# Fitting a minibinder to an HPt domain

A binder for this site has to cover exposed hydrocarbon on the target's helices while accommodating the charged and polar side chains nearby. Burying a greasy surface generally pays, but taking water away from a charge costs energy unless a partner replaces it. The target is an HPt domain-containing protein from *Polynucleobacter cosmopolitanus*, and the binder is a helical protein of 79 residues.

Target sequence: MQTKKLNLSATKNDDGLWDDDRVMSCCLLISKSSYQKIVVDFFEKNHRVDFLITALEDEKSSAILQECHALKGATSMIGLIGFNVLIESIEQSVNRNDFLNKKEMIENLKNILNRSKARFYKDNQSKE

Starting binder: SEEKIKELKRALKRLLIPSLTKEIINKLRKKGKSDAAIFKYLQGQIADEGDREEFKKIASKLSDSELEKVLNEFVKEVQ

A model of the two together, with the target as the first chain:
């Protein structure tokens, strides 16, 4: 089987969610199965997104910036670029003390995380 | 020193994904990369420029044997 560690055909649908080069580099370095487990653990066991949402609801600037900082590091390592861009936008708003759109920020976080997760699982199911 | 080792371990755990970092360390060591080369690679994975410079500064204070101890302890402690 010309087994594919990642479904390369999915990379042609550029929805801005994943940095495909970073994903491929990680898979080549540590294996596809190890990379997949780490990403699954991020989506299924990561409490930082929940902490960020709670901090946004409470408008706790220091806590928001702390969680954004940590999430930027993690998401960059696994190539989750769409989420990372949103995190940076949130940091900019919080640094301006601007919470006018916090409900939209929270909805966008949930939406981009769900879309990124859906694409990840779709990509890993389409190798037949 | 032990304080510098602890500081660098905390930076690794805070700035990177610990489980992914552990896998990277193990794979690069298996490929024969030096611990110094591994730290340079990990530094490049840190997203924030300020954090990257701080990580570099912390690491520069440690000897090669202290850097090895940081990686050995990190791999043992991370699950």
């Amino acid at each position: 089987m010309q087994t594919k560690k990642l479904n390369l055909s999915a990379t042609k649908n550029d929805d801005g969610l994943w940095d495909d080069d970073r994903v491929m580099s990680c898979c080549l370095l540590i294996s596809k199965s190890s990379y997949q487990k780490i990403v699954v653990d991020f989506f299924e066991k990561n409490h930082r997104v929940d902490f960020l949402i709670t901090a946004l609801e409470d408008e706790k600037s220091s806590a928001i910036l702390q969680e954004c900082h940590a999430l930027k590091g993690a998401t960059s390592m696994i190539g989750l670029i769409g989420f990372n861009v949103l995190i940076e936008s949130i940091e900019q708003s919080v640094n301006r003390n601007d919470f006018l759109n916090k409900k939209e920020m929270i909805e966008n976080l949930k939406n981009i995380l769900n879309r990124s997760k859906a694409r990840f699982y779709k990509d890993n199911q389409s190798k037949e | 020193s032990e304080e510098k080792i602890k500081e660098l371990k905390r930076a690794l755990k805070r700035l990177l994904i610990p489980s992914l970092t552990k896998e990277i360390i193990n794979k690069l060591r298996k490929k024969g990369k030096s611990d110094a080369a591994i730290f340079k690679y990990l530094q490049g994975q840190i997203a924030d420029e300020g954090d990257r410079e701080e990580f570099k500064k912390i690491a520069s204070k440690l000897s090669d044997s202290e850097l090895e101890k940081v990686l050995n302890e990190f791999v043992k402690e991370v699950q």

All structures and outcomes here are computed predictions, plausible but untested by experiment.

## Trial 1: L16F and I24G

The binder's loop residue L16 rests on target M77, and I24, in helix 2, lies against target L29. Together, L16F and I24G are predicted to weaken binding greatly, and the starting design stays. The model cannot place the variant reliably. Glycine removes a hydrophobic contact and loosens helices, while phenylalanine may crowd M77, so either could be responsible.

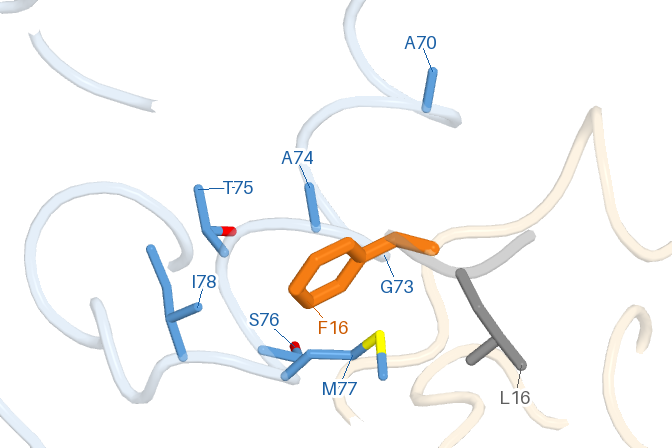
L16F laid onto the earlier pose near target A74, M77 and I78, with the old side chain gray, the new one orange and the target's residues blue. Only one of the repeated predictions is pictured each time, with dashes for its possible hydrogen bonds; a bond that most other predictions lack is treated as absent in the text.

## Trial 2: L20G and T21W

In binder helix 2, L20 sits against target I30, I38 and M77, while T21 only grazes M77. After L20G and T21W, the binder is expected to lose much of its affinity, and the pair is dropped. No convincing complex emerges. Glycine probably leaves a hole that a tryptophan pointing from the next position cannot fill.

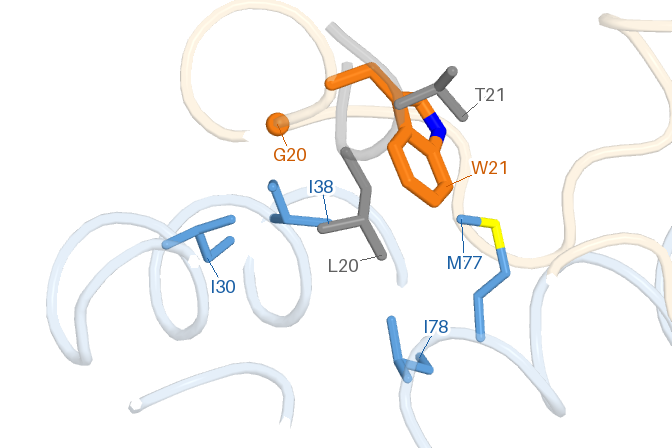
L20G and T21W laid onto the earlier pose beside target I30, I38 and M77.

## Trial 3: L20Y and D51R

This trial replaces the same leucine along with D51, in binder helix 4, which hydrogen-bonds to target H69. The pair badly impairs predicted binding and is discarded, with the binder's position left uncertain. Tyrosine may fit the leucine's hydrophobic seat poorly, and arginine could bring a positive charge near target K72.

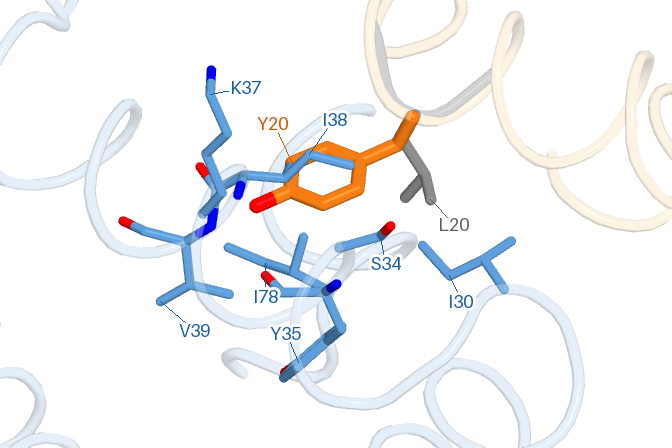
L20Y laid onto the earlier pose among target I30, S34, I38 and I78.

## Trial 4: T21V and Q45E

Binder T21 is marginal to the interface, whereas Q45, in helix 3, hydrogen-bonds to target R22. In the modelled complex, the T21V and Q45E variant binds more favorably and becomes the best design so far. E45 forms a salt bridge with R22, V21 still just brushes M77, and binder I17 gains contact with target I38. The gain could come from charge pairing or from a greasier side chain beside M77.

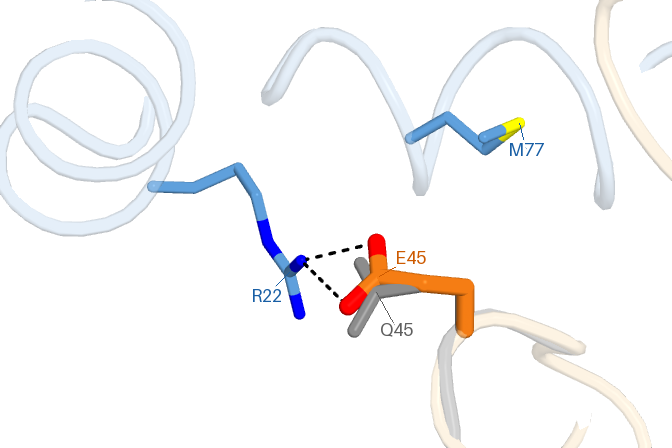
Q45E with target R22 and M77.

## Trial 5: S19W and D48W

Binder S19, in helix 2, skims target I38, and the loop residue D48 forms a salt bridge with target K72. Carrying both tryptophans, the predicted complex appears far less stable than the best design so far, and neither is kept. There is no dependable pose to inspect, but the pair sacrifices a charge partner and adds bulk where there may be no room.

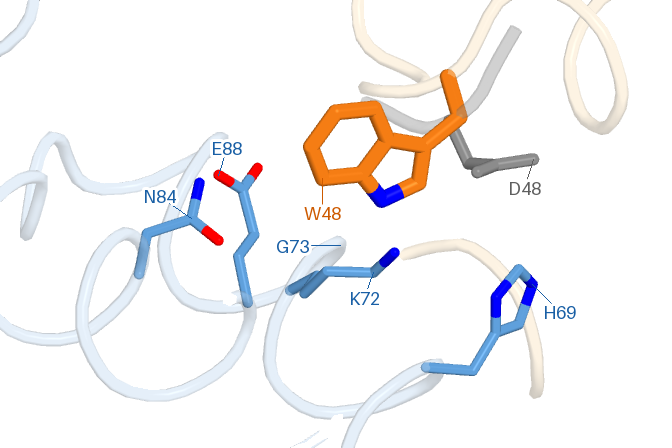
D48W with target H69, K72 and E88.

## Trial 6: A47L and D51H

The binder's loop residue A47 touches target K72, and D51 has its hydrogen bond to H69. A47L with D51H weakens predicted binding and is set aside. L47 lies on target S76, while H51 leans against H69 without the hydrogen bond. Simple contact may be poor compensation for that polar interaction.

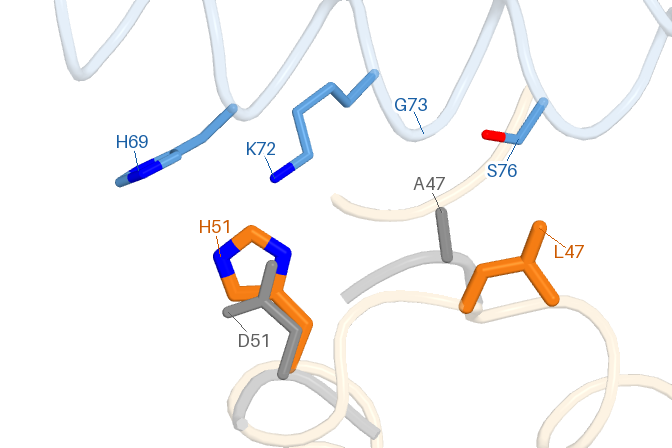
A47L and D51H with target H69, K72 and S76.

## Trial 7: E23D and Y41R

Binder E23, in helix 2, lies on target I30, and Y41, in helix 3, covers target L29. After E23D and Y41R, computed affinity falls far below that of the best design so far, so both are discarded. The docking is uncertain. Aspartate offers I30 less hydrocarbon and suits helices less well, and arginine puts a charge beside L29; either could hurt.

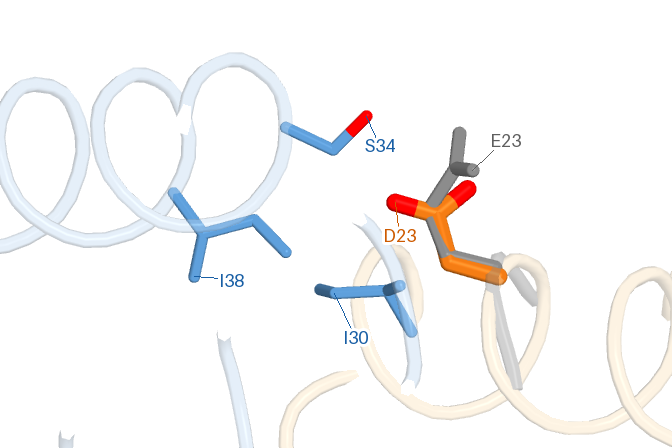
E23D with target I30, S34 and I38.

## Trial 8: K27Y and E45D

K27, in binder helix 2, rests on target I30, while E45 pairs with R22. Combining K27Y and E45D severely impairs modelled binding, and neither carries forward. No reliable pose is found. A rigid ring may not settle where a flexible chain did, or the shorter acid may fall short of R22.

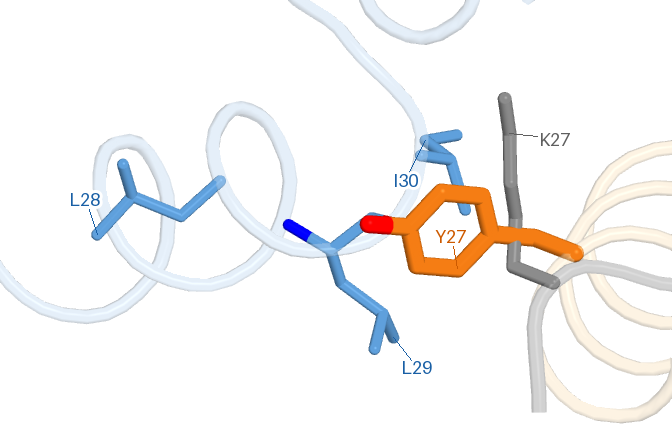
K27Y with target L28, L29 and I30.

## Trial 9: Y41S and A47H

Here the binder gives up Y41, which covers target L29, and A47, beside target K72. The variant is predicted to bind less favorably than the best design so far and is dropped. S41 makes no lasting contact, H47 meets S76, and the salt bridge from binder D48 to K72 disappears. Binder E23 and E45 pick up target S34 and M77, respectively, apparently too little to offset the losses.

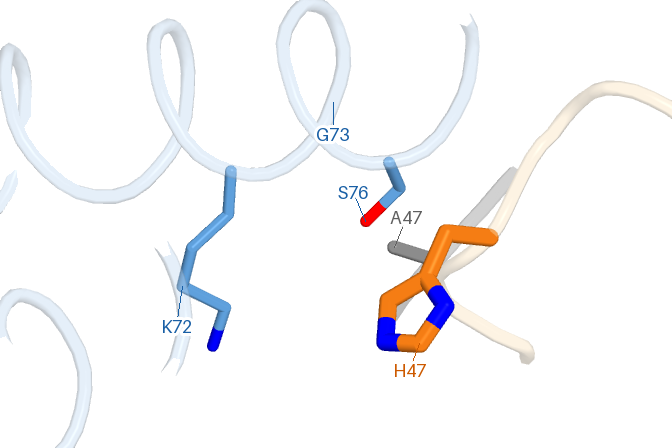
A47H with target K72, G73 and S76.

## Trial 10: L20R and K27R

Binder L20 and K27 both touch target I30, with L20 also reaching I38 and M77. With arginine at both positions, the computed complex appears much less stable, and the pair is abandoned. Although the pose is unresolved, burying a charge in the leucine's place seems a likelier cause than the conservative K27R.

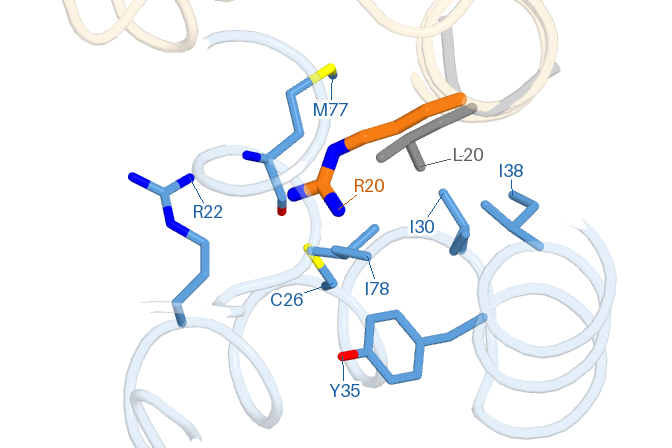
L20R laid onto the earlier pose among target C26, I30, I38 and M77.

## Trial 11: E23V and I24F

These neighbors in binder helix 2 contact target I30 and L29, respectively. E23V with I24F is predicted to weaken binding sharply and is not kept. The model finds no trustworthy arrangement. Both new side chains are hydrophobic, which suggests that this surface also demands the appropriate shape.

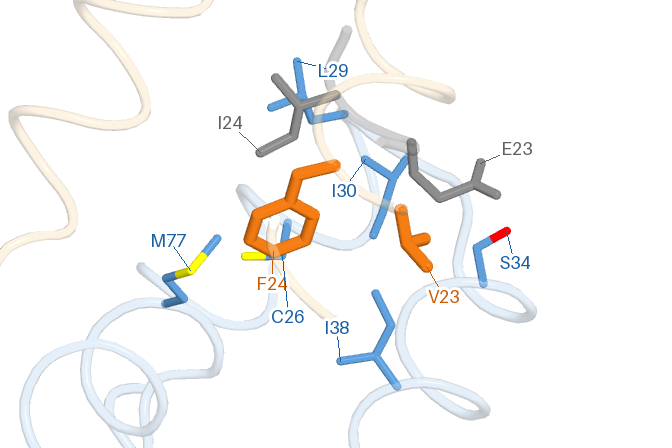
E23V and I24F with target C26, L29 and I30.

## Trial 12: L16M and E45Q

Binder L16 rests on target M77, and E45 holds the salt bridge to R22. After L16M and the return to Q45, the binder shows a predicted gain in affinity and becomes the best design so far. M16 stays on M77, and Q45 hydrogen-bonds to R22. Binder D48 now lies against K72, while I17 leaves M77. Flexible methionine may fit better, and the salt bridge at 45 seems dispensable, which raises the possibility that T21V mattered in trial 4.

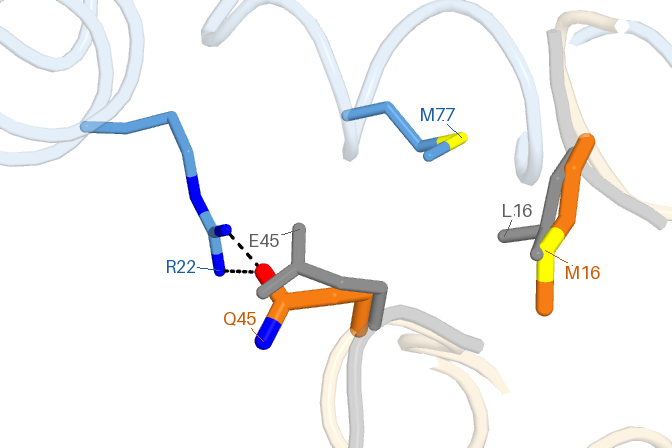
L16M and E45Q with target R22 and M77.

## Trial 13: A47D and D51N

In the current model, binder A47 just grazes target S76, and D51 both touches and hydrogen-bonds to H69. A47D with D51N improves predicted binding, and both carry forward. D47 contacts S76 and forms a salt bridge with R22, which loses its hydrogen bond to binder Q45. N51 hydrogen-bonds to the backbone of H69. Unlike the earlier leucine and histidine, the new residue at 47 engages R22, a plausible source of the gain, though N51 may contribute.

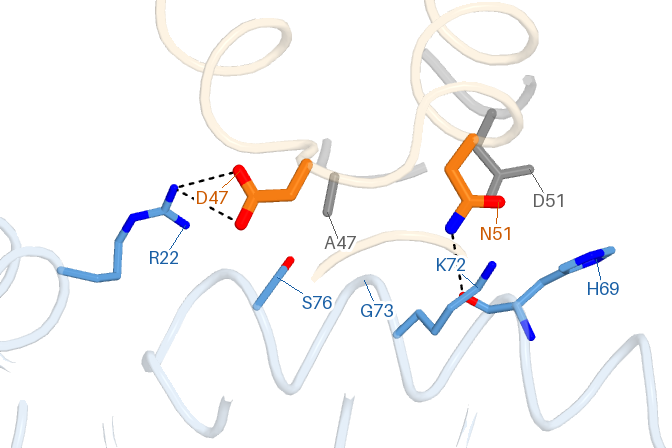
A47D and D51N with target R22, H69 and S76.

## Trial 14: L15F and N72D

L15, in binder helix 1, skims target G73 and A74, and the binder's N72, in helix 5, has no persistent target contact. This variant binds less favorably in the model than the best design so far and is set aside. F15 remains just as peripheral and D72 stays clear of the target, so the contacts do not explain the loss.

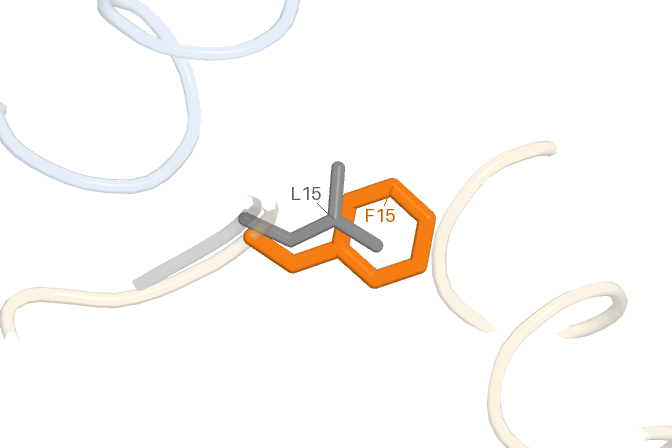
L15F, with no target residue close enough to be drawn.

## Trial 15: K27Q and D47W

Binder K27 now lies across target L29 and I30, while D47 pairs with R22 and touches S76. Carrying K27Q and D47W, the predicted complex appears more stable, making this the best design so far. Q27 keeps the lysine's contacts, and W47 spreads over target D19, R22, S76, G79, L80, I81 and N84. Binder Q45 regains R22 through side-chain and backbone hydrogen bonds, and binder K31 reaches L29. The broad indole ring probably repays the lost salt bridge by covering surface that smaller residues missed, although its effect is not isolated from K27Q.

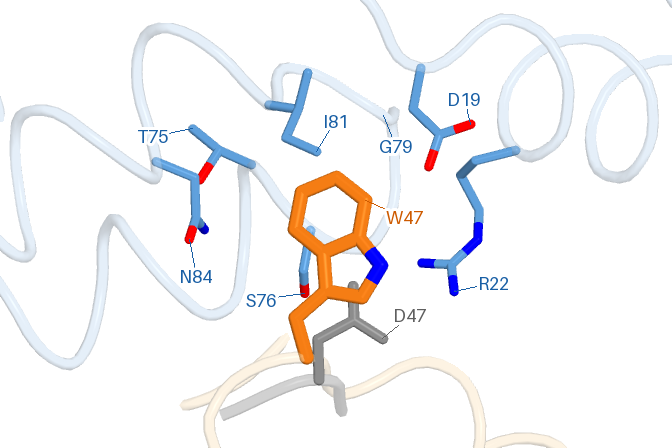
D47W with target D19, R22, S76, G79, I81 and N84.

## Trial 16: W47A and D48E

Binder W47 covers that broad patch, and D48 lies against target K72 in a salt bridge, close to the like charges of E88 and E91. W47A with D48E greatly weakens predicted binding, and both are rejected. A47 scarcely reaches S76, and E48 touches K72 without the salt bridge. Farther away, binder L20, V21 and K31 lose target C26, M77 and L29, respectively. The loop may therefore help seat the whole binder, through either or both of these residues.

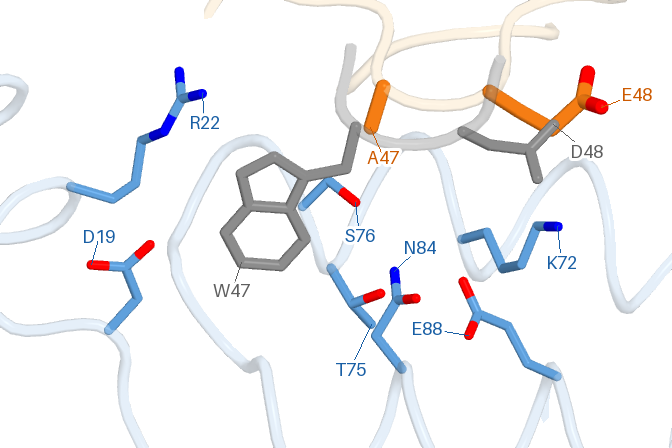
W47A and D48E with target R22, K72, S76 and E88.

## Trial 17: L15F and Q27K

Binder L15 is at the edge of target G73 and A74, and Q27 spans L29 and I30. After L15F and Q27K, the binder is expected to lose affinity relative to the best design so far, and neither is kept. Both positions retain their contacts, but binder K31 leaves L29 and N51 loses its hydrogen bond to H69. Binder D48 also moves away from target E91, evidently without enough benefit. L15F is common to this loss and that of trial 14, so it is suspect, and the preference at 27 remains unsettled.

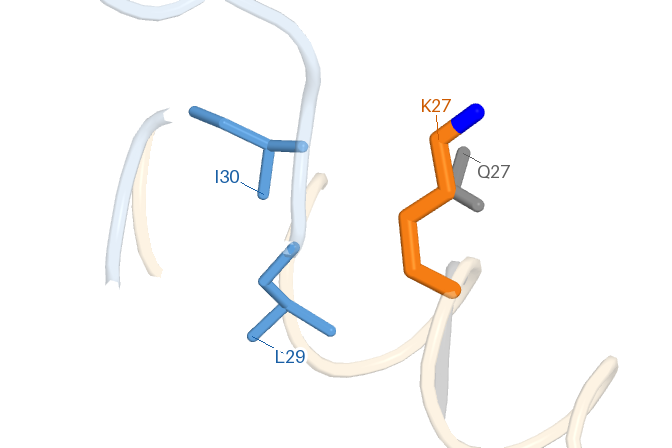
Q27K with target L29 and I30.

## The final design

The best design overall comes from trial 15 and differs from the start by L16M, T21V, K27Q, A47W and D51N. It is predicted to bind far better than the starting design, with a confidently modelled interface.

Final binder: SEEKIKELKRALKRLMIPSLVKEIINQLRKKGKSDAAIFKYLQGQIWDEGNREEFKKIASKLSDSELEKVLNEFVKEVQ

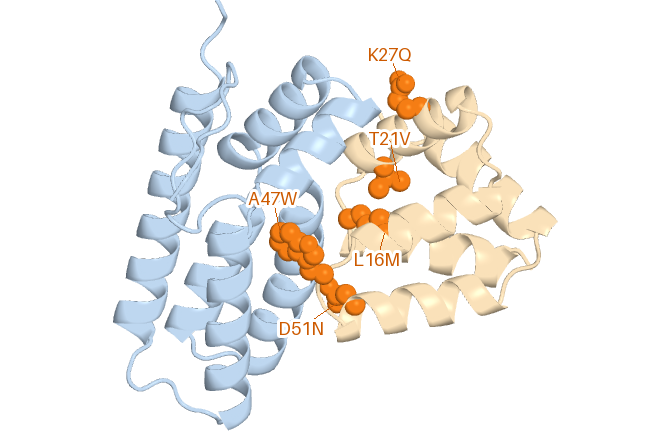
The whole final complex, with the target pale blue, the binder pale orange and the side chains that differ from the start as orange spheres.

## What this target wants

The predictions favor well-fitted aliphatic side chains over the target's hydrophobic patch. Binder L20 sits centrally against C26, I38 and M77, supported by M16 and V21 on M77 and by I17 on I38 and A74. Target L29 and I30 are covered by binder I24, L28 and Y41 and by the long polar side chains of E23, Q27 and K31.

Beyond that patch, the models favor tryptophan at binder position 47, against target R22 and the stretch from S76 to N84. Around it they favor glutamine at 45 to hydrogen-bond to R22, aspartate at 48 to pair with K72, and asparagine at 51 for the backbone of H69.

Every change came with another, so the cautions are inferences. The predictions argue against glycine, tyrosine or arginine at binder position 20, glycine or phenylalanine at 24, and phenylalanine at 15. They also discourage shortening E23 or replacing Y41, W47 or D48. Extra bulk looks most useful at 47, where a ring has open surface to cover.